# Designing a minibinder against a pectinesterase inhibitor domain-containing protein

Target sequence: MVVEVKARNTIGQFIFMLSLQEYKQSKGAKGLVQKMFEARQVAHNCHLKTKSFAEHKALNSFYDDLLDLVDKFVETYQGQHGLIGDCNFTVESVANATEYLEDCAKLFSVGRDSLKESHLQNIMDEVIALTYRTVYKLKFLK

Starting binder: SPPMRLSPAATRQLERLVDEAIRVFYAASEADSAGDDARARRLRRRGMALLGIIDEFLERAGGSDDELDAVVRRLQ

Computed backbone of the complex, before any changes:
Amino acid sequence: MVVEVKARNTIGQFIFMLSLQEYKQSKGAKGLVQKMFEARQVAHNCHLKTKSFAEHKALNSFYDDLLDLVDKFVETYQGQHGLIGDCNFTVESVANATEYLEDCAKLFSVGRDSLKESHLQNIMDEVIALTYRTVYKLKFLK
Amino acid sequence: SPPMRLSPAATRQLERLVDEAIRVFYAASEADSAGDDARARRLRRRGMALLGIIDEFLERAGGSDDELDAVVRRLQ
Repeated sequence: MVVEVKARNTIGQFIFMLSLQEYKQSKGAKGLVQKMFEARQVAHNCHLKTKSFAEHKALNSFYDDLLDLVDKFVETYQGQHGLIGDCNFTVESVANATEYLEDCAKLFSVGRDSLKESHLQNIMDEVIALTYRTVYKLKFLK
Repeated sequence: SPPMRLSPAATRQLERLVDEAIRVFYAASEADSAGDDARARRLRRRGMALLGIIDEFLERAGGSDDELDAVVRRLQ
């Protein structure tokens, strides 16, 4: 029936556009989650490599606190939007933890601005604040 | 002047990908309405994979979201 074919095509197009919006939001949020997991492991590695007790303690606090925030972000996101699936990330060797975390803070800020929901933005603001507090400790404390 | 547009060949390939994704998402909706939750989830995952392929295709070909919207509207 021509009416049934038109209804199927119109419905399919509508579902496609809603699904595309979800895909794009998921890709952005998933990218942030993967970066937070990467940063956690890089910080842990740097914590184990450093000869500085102050750096050792600052990085320890960072990766512990970051884990709680990434869980909060993911669980909040999934409660609204559904499961994001497995995260994949690569951990590179990092010599300068301070510069790495400064770069992370910039990436988190860009990603934060791309989110639509204020409650997700609020959690990313906590991540950014934690990251800059850690940069402070690394730069100025012995 | 307007940004770069997809070639006619790239546009036809995009149309094929979008048409396939539309059919898959519609089938997922039908399975959901029929109470076949396992099939609906499987089809939705397949549809999401197709969206990833479309996204990568647009990125490599230099296409825009406006061109994607135009393709979707043309396929009715």

All structures and binding outcomes here come from prediction, and none has been measured.

## Round 1: Ala21Phe and Gly52Tyr

In simulations of the complex, the Ala21Phe and Gly52Tyr variant binds as favorably as the reference, meaning the best design so far, here the starting binder. On the binder's first helix, Phe21 keeps alanine's contact with target Phe16 and adds Ser19. On the second, Tyr52 rests against target Tyr23, which glycine only grazes. However, binder Ile22, Phe25 and Tyr26 each give up a contact, perhaps cancelling the benefit of the larger rings.

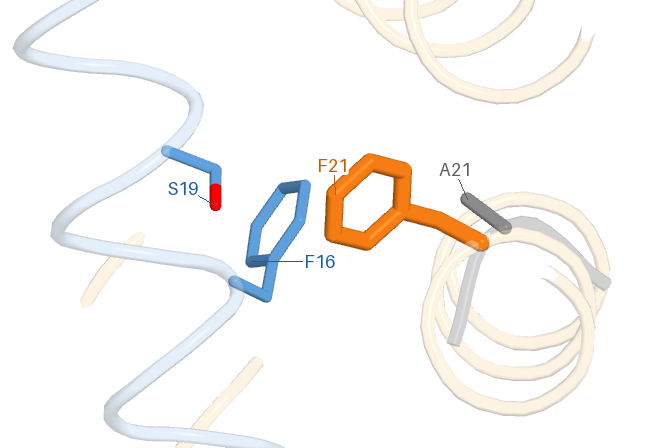
Ala21Phe beside target Phe16 and Ser19, with the old binder overlaid on the new pose (old side chain gray, new one orange, target residues blue). These views use one predicted model apiece and draw its polar contacts as dashes; a bond that most other predictions lack is treated as absent in the text.

## Round 2: Asp55Glu and Leu75Gln

Compared with the reference, the predicted affinity of the Asp55Glu and Leu75Gln variant is seemingly the same. Binder Asp55, on the second helix, already touches target Tyr23 and forms a salt bridge with Lys27. The longer glutamate keeps both and adds a hydrogen bond to Tyr23. On the third helix, Gln75 makes a backbone hydrogen bond with target Gln13, which leucine hardly reaches. Exposed hydrogen bonds compete with water, which may be why they add little.

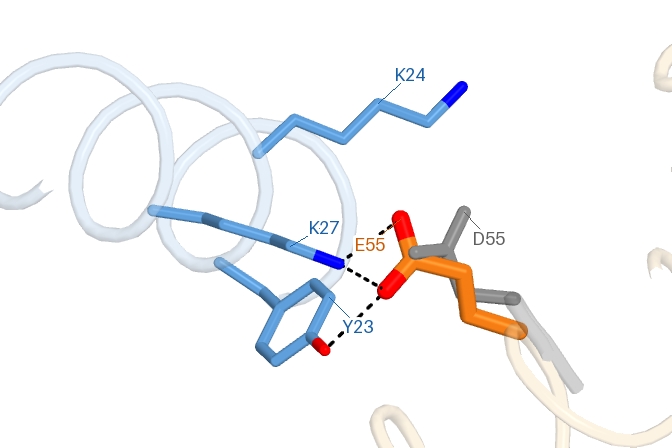
Asp55Glu with target Tyr23, Lys24 and Lys27.

## Round 3: Ile22Leu and Ile54Val

The predicted binding outcome for Ile22Leu with Ile54Val, set against the reference, is a loss. Both original isoleucines lie against target Phe16, and binder Ile22 also covers Gly12. Changing the branching of one and shortening the other could loosen the fit around the ring, but the variant cannot be placed reliably on the target, so the cause stays uncertain.

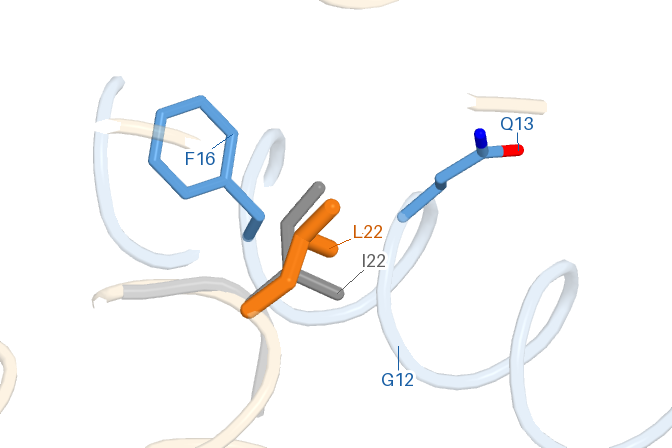
Ile22Leu laid onto the earlier design's pose, near target Gly12, Gln13 and Phe16.

## Round 4: Leu51Ile and Gly52Ala

It seems that Leu51Ile and Gly52Ala together favor modelled binding, and the variant becomes the reference. Binder Ile51 fills the same site as leucine, among target Phe16, Ser19, Leu20 and Tyr23. Ala52 brings a methyl group against target Tyr23 and Val110, where glycine offers almost nothing. Alanine also stabilizes helices better than glycine. A snugger fit and a steadier second helix are both plausible, though neither replacement is tested alone.

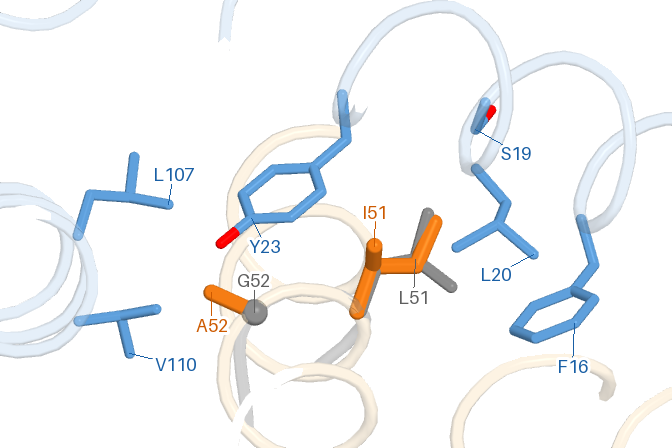
Leu51Ile and Gly52Ala among target Phe16, Ser19, Leu20, Tyr23, Leu107 and Val110, with the old binder overlaid on the new pose.

## Round 5: Val18Ile and Ile22Lys

Val18Ile with Ile22Lys renders the binder neither more nor less potent in the prediction. Binder residue 18, on the first helix, touches target Phe16 either way. Lys22 retains isoleucine's contacts with target Gly12, Gln13 and Phe16 and adds hydrogen bonds to Asn9 and Gln13, while binder Val72 and Gln76 lose their hold on Gln13. Lysine's long hydrocarbon stem can apparently stand in for a nonpolar side chain.

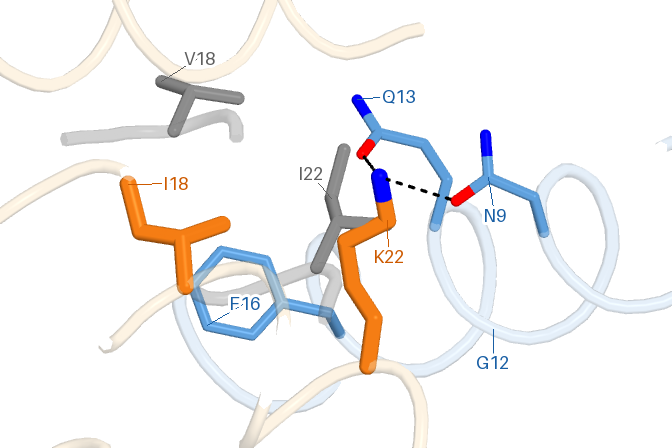
Ile22Lys and Val18Ile with target Asn9, Gly12, Gln13 and Phe16.

## Round 6: Ile54Leu and Leu68Arg

Swap in Ile54Leu and Leu68Arg, and the design is expected to bind much like the reference. Binder Leu54 preserves the nonpolar contact with target Phe16. On the third helix, Leu68 only brushes target Leu20, and arginine finds no lasting partner. The salt bridge to target Lys24 passes from binder Asp65 to Asp69, suggesting that this edge can rearrange at little cost.

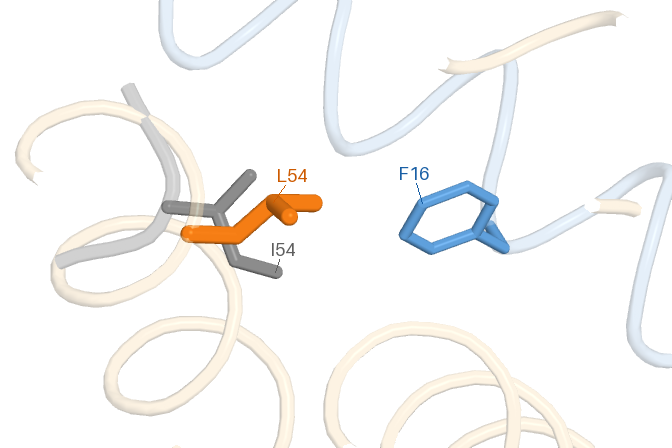
Ile54Leu beside target Phe16.

## Round 7: Asp19Arg and Ala49Leu

In simulations, the Asp19Arg and Ala49Leu variant binds far more favorably than the reference and takes its place. On the second helix, Leu49 settles against target Lys106 and Leu107, which alanine scarcely reaches. Nearby, binder Arg46 gains a salt bridge with target Glu99 and a contact with Asp103, and binder Glu56 meets target Asp113.

Leucine plausibly fills a gap and helps seat the helix. Residue 19, on the first helix, has no steady target contact in either form, but its charge reversal could act indirectly, so the credit belongs to the pair.

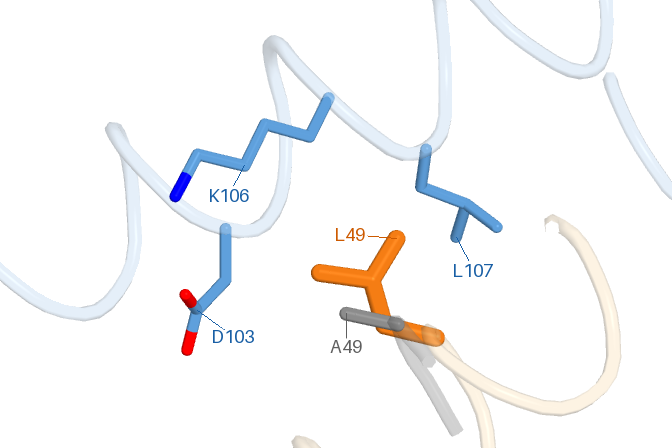
Ala49Leu with target Asp103, Lys106 and Leu107.

## Round 8: Ala38Val and Gln76Asn

The computed affinity of the Ala38Val and Gln76Asn variant appears to match that of the reference. Binder Val38, on the second helix, just skims target Ala95, whereas alanine has no stable partner. At the binder's C-terminus, the shorter Asn76 still touches target Gln13 but loses glutamine's hydrogen bond to it. Both positions seem peripheral.

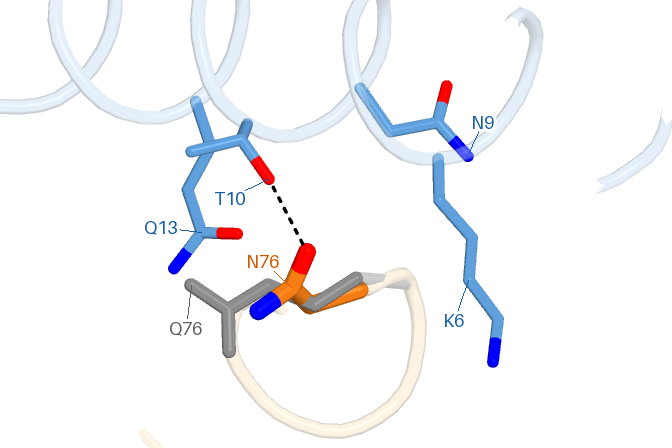
Gln76Asn near target Lys6, Asn9, Thr10 and Gln13.

## Round 9: Ile22Val and Leu49Phe

Relative to the reference, the predicted outcome for Ile22Val with Leu49Phe is a large loss. Binder Val22 keeps all of isoleucine's partners. Phe49 stays against target Lys106 but leaves Leu107, while binder Arg41 loses its hydrogen bond to the backbone of target Ser93 and binder Arg42 its salt bridge with target Glu99. A rigid ring may fit poorly here and disturb the second helix, though the smaller valine could also contribute.

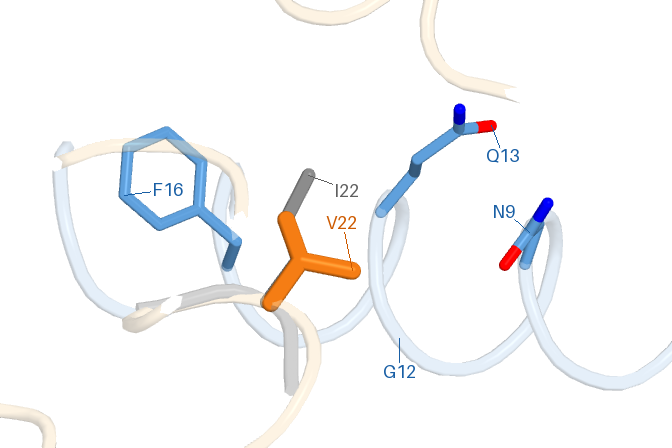
Ile22Val with target Asn9, Gly12, Gln13 and Phe16.

## Round 10: Ile22Met and Ala38Val

It seems that Ile22Met and Ala38Val, placed in the reference, are inconsequential for predicted binding. Flexible and nonpolar, binder Met22 covers target Gly12, Gln13 and Phe16 as isoleucine does. Residue 38 makes no lasting target contact as either alanine or valine.

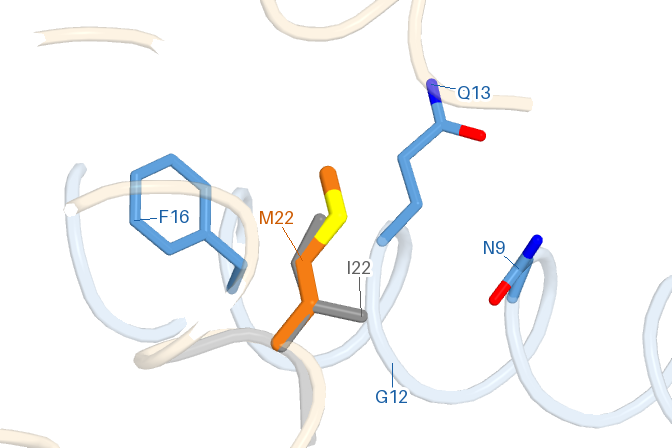
Ile22Met with target Asn9, Gly12, Gln13 and Phe16.

## Round 11: Asp37Pro and Gln76Asn

Asp37Pro with Gln76Asn leaves the binder's modelled potency about where it is. Residue 37, early in the second helix, does not engage the target before or after, and proline is often tolerated near the start of a helix. This time Asn76 keeps the hydrogen bond to target Gln13 and adds one to Thr10, with no evident benefit.

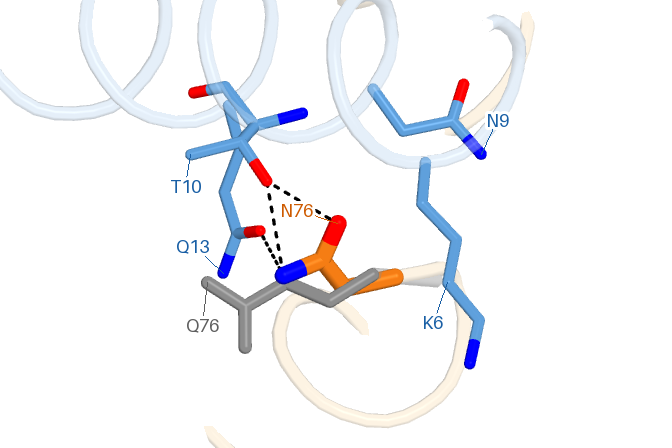
Gln76Asn with target Lys6, Asn9, Thr10 and Gln13.

## Round 12: Ile22Gln and Glu59Asp

Introduce Ile22Gln and Glu59Asp, and the design is predicted to bind more weakly than the reference. Binder Gln22 still touches target Gly12, Gln13 and Phe16, and residue 59, on the second helix, has no steady partner in either form. The contacts do not explain the drop. An amide beside the aromatic ring, or aspartate's lower helix propensity, might be responsible.

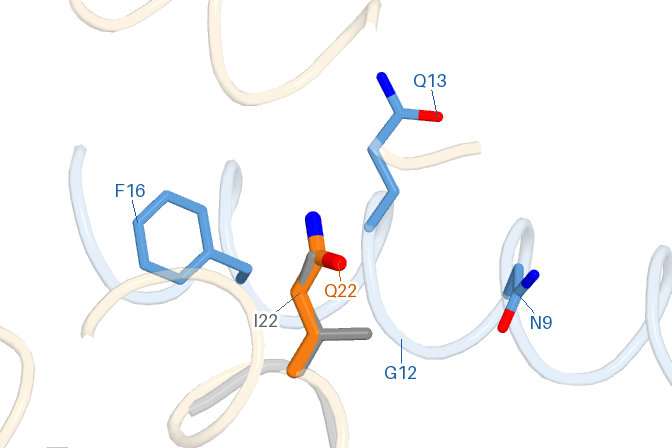
Ile22Gln with target Asn9, Gly12, Gln13 and Phe16.

## Round 13: Arg46Lys and Gln76Asn

In the simulated complex, the Arg46Lys and Gln76Asn variant binds about as favorably as the reference. Binder Lys46 gives up arginine's close packing against target Glu99 and Asp103 but retains salt bridges to both, and Asn76 keeps glutamine's hydrogen bond to target Gln13. Positive charge seems to matter more than exact shape at position 46.

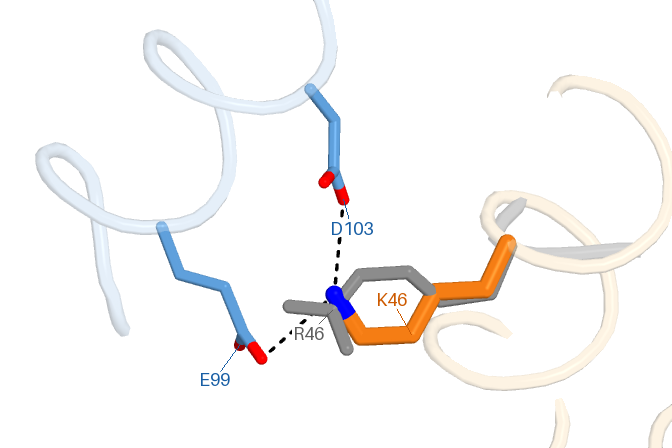
Arg46Lys with target Glu99 and Asp103.

## Round 14: Asp65Glu and Gln76Asn

The Asp65Glu and Gln76Asn variant seemingly has the same predicted affinity as the reference. On the binder's third helix, Glu65 maintains aspartate's salt bridge with target Lys24, whose flexible side chain can probably accommodate either acid. Asn76 again hydrogen-bonds to target Thr10 as well as Gln13.

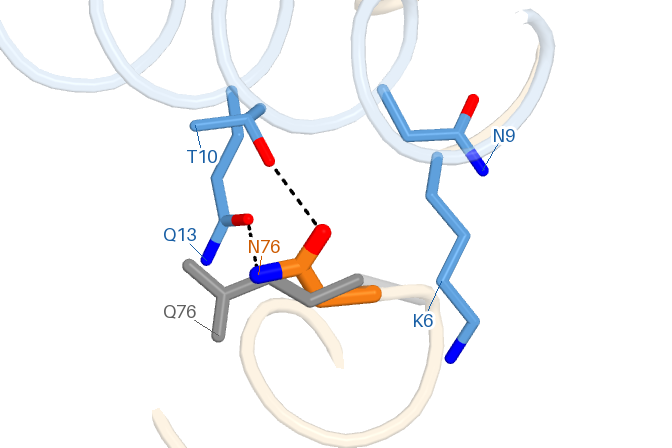
Gln76Asn beside target Lys6, Asn9, Thr10 and Gln13.

## Round 15: Ile22Asn and Arg45Leu

With the reference as the comparison, the computed outcome for Ile22Asn with Arg45Leu is a heavy loss. Binder Arg45, on the second helix, lies against target Tyr100 and forms salt bridges with Glu92 and Asp103. Uncharged leucine merely touches Asp103, and binder Arg46 also loses its bridge to target Glu99. Meanwhile, the short, polar Asn22 drops isoleucine's contact with target Phe16. Either disruption could be costly.

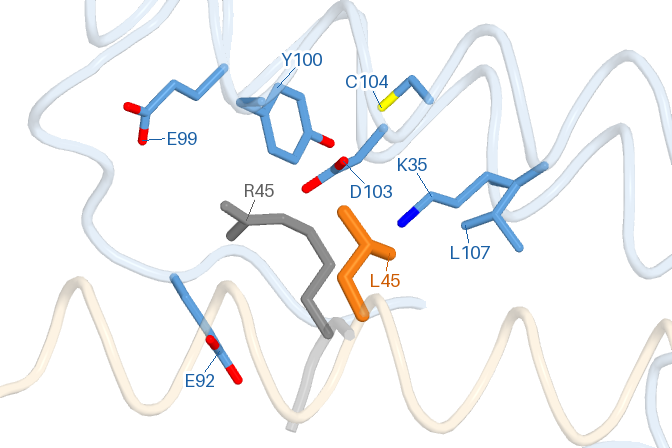
Arg45Leu among target residues including Glu92, Glu99, Tyr100 and Asp103.

## Round 16: Val18Ile and Phe25Ala

It seems that Val18Ile with Phe25Ala is very unfavorable to predicted binding. On the first helix, binder Phe25 spans target Ile15, Phe16 and Ser19, whereas alanine reaches only Ile15. Binder Arg46 also loses its salt bridges. Ile18 keeps valine's contact with target Phe16 and is tolerated in round 5, so removing the ring is the likelier cause.

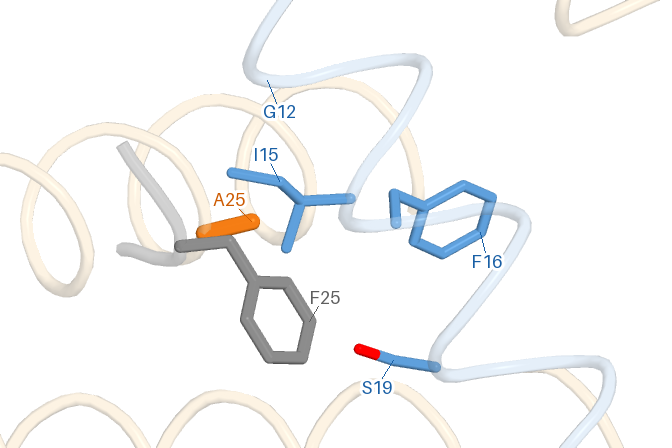
Phe25Ala with target Gly12, Ile15, Phe16 and Ser19.

## Round 17: Leu49Ile and Glu56Gln

Leu49Ile with Glu56Gln makes the binder no more and no less potent in the model. Binder Ile49 keeps leucine's contacts with target Lys106 and Leu107 and adds Asp103. Further along the helix, Gln56 stays against target Val110 and hydrogen-bonds to Asp113, which glutamate simply touches. Either branched aliphatic residue appears to suit position 49.

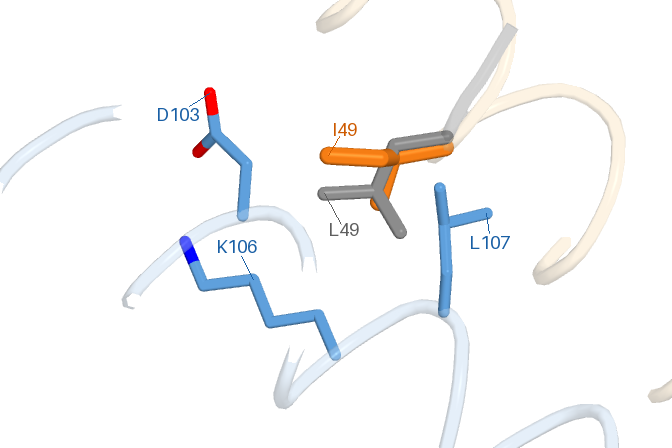
Leu49Ile with target Asp103, Lys106 and Leu107.

## Round 18: Arg41Lys and Arg45Ala

Swap in Arg41Lys and Arg45Ala, and the design ends up a far weaker binder by prediction. Lys41 fails to keep arginine's hydrogen bond to the backbone of target Ser93, and Ala45 loses touch with target Glu92, Tyr100 and Asp103. Binder Arg42 and Arg46 also lose their salt bridges to target Glu99. These arginines appear to work as a network, although the two replacements cannot be weighed separately.

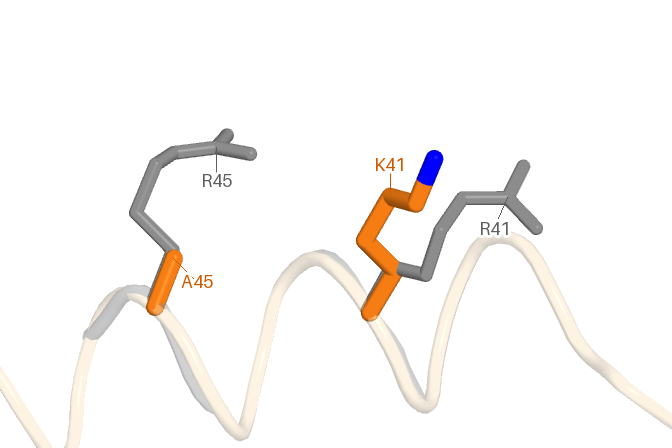
Arg45Ala and Arg41Lys, with the old binder overlaid on the new pose and no target residue near enough to draw.

## Round 19: Tyr26Met and Leu49Tyr

In simulations, the Tyr26Met and Leu49Tyr variant binds far less favorably than the reference. On the first helix, Met26 keeps tyrosine's contacts with target Arg8 and Ile11 and adds Gly12. Tyr49 keeps target Lys106 and Leu107 and adds Val110. Yet binder Arg45 loses its packing against target Glu92, and binder Arg46 its bridge to target Glu99. As in round 9, a ring at position 49 may unsettle the arginines, though losing Tyr26 could matter too.

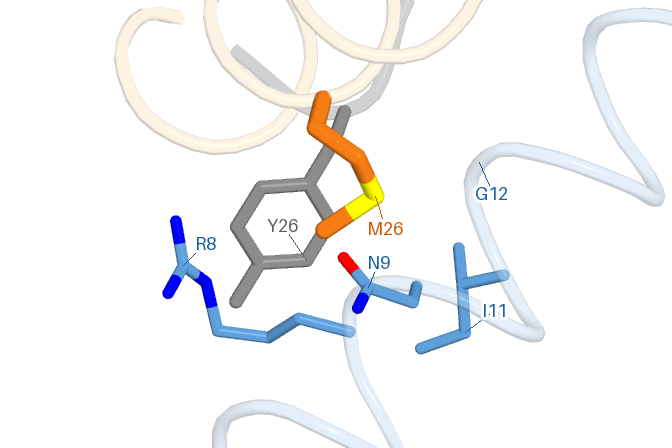
Tyr26Met with target Arg8, Asn9, Ile11 and Gly12.

## The final design

The best design is the round 7 variant, which carries Asp19Arg, Ala49Leu, Leu51Ile and Gly52Ala. It is predicted to bind far better than the starting binder, with a confidently modelled interface.

Final binder: SPPMRLSPAATRQLERLVREAIRVFYAASEADSAGDDARARRLRRRGMLLIAIIDEFLERAGGSDDELDAVVRRLQ

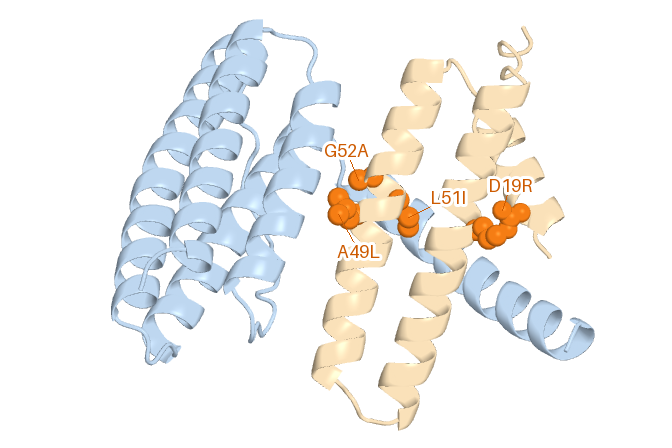
The whole final complex, with the target pale blue, the binder pale orange and the side chains that differ from the start as orange spheres.

## What this target wants from a binder

The predictions favor nonpolar cover around target Phe16, supplied by binder Val18, Ala21, Ile22, Phe25, Ile51, Ile54 and Val72. Position 25 appears to need a large side chain such as phenylalanine. Position 22 accepts isoleucine, methionine or lysine, while leucine, valine, glutamine and asparagine occur only in pairs with weaker predicted binding. Beside target Tyr23, the favored combination is Ile51 with Ala52.

They also favor positive charge facing target Glu92, Glu99 and Asp103, from binder Arg42, Arg45 and Arg46, with Arg41 bonding to the backbone of target Ser93. Lysine serves at position 46. Next to this network, leucine or isoleucine at binder position 49 fits against target Lys106 and Leu107. At the edges, either acid at binder positions 55 and 65 pairs with target Lys27 and Lys24, respectively, and extra hydrogen bonds near the C-terminus bring no predicted gain.

The changes to avoid, each inferred from paired replacements, are an aromatic ring at position 49, a small residue at position 25 and removal of the charge at position 45.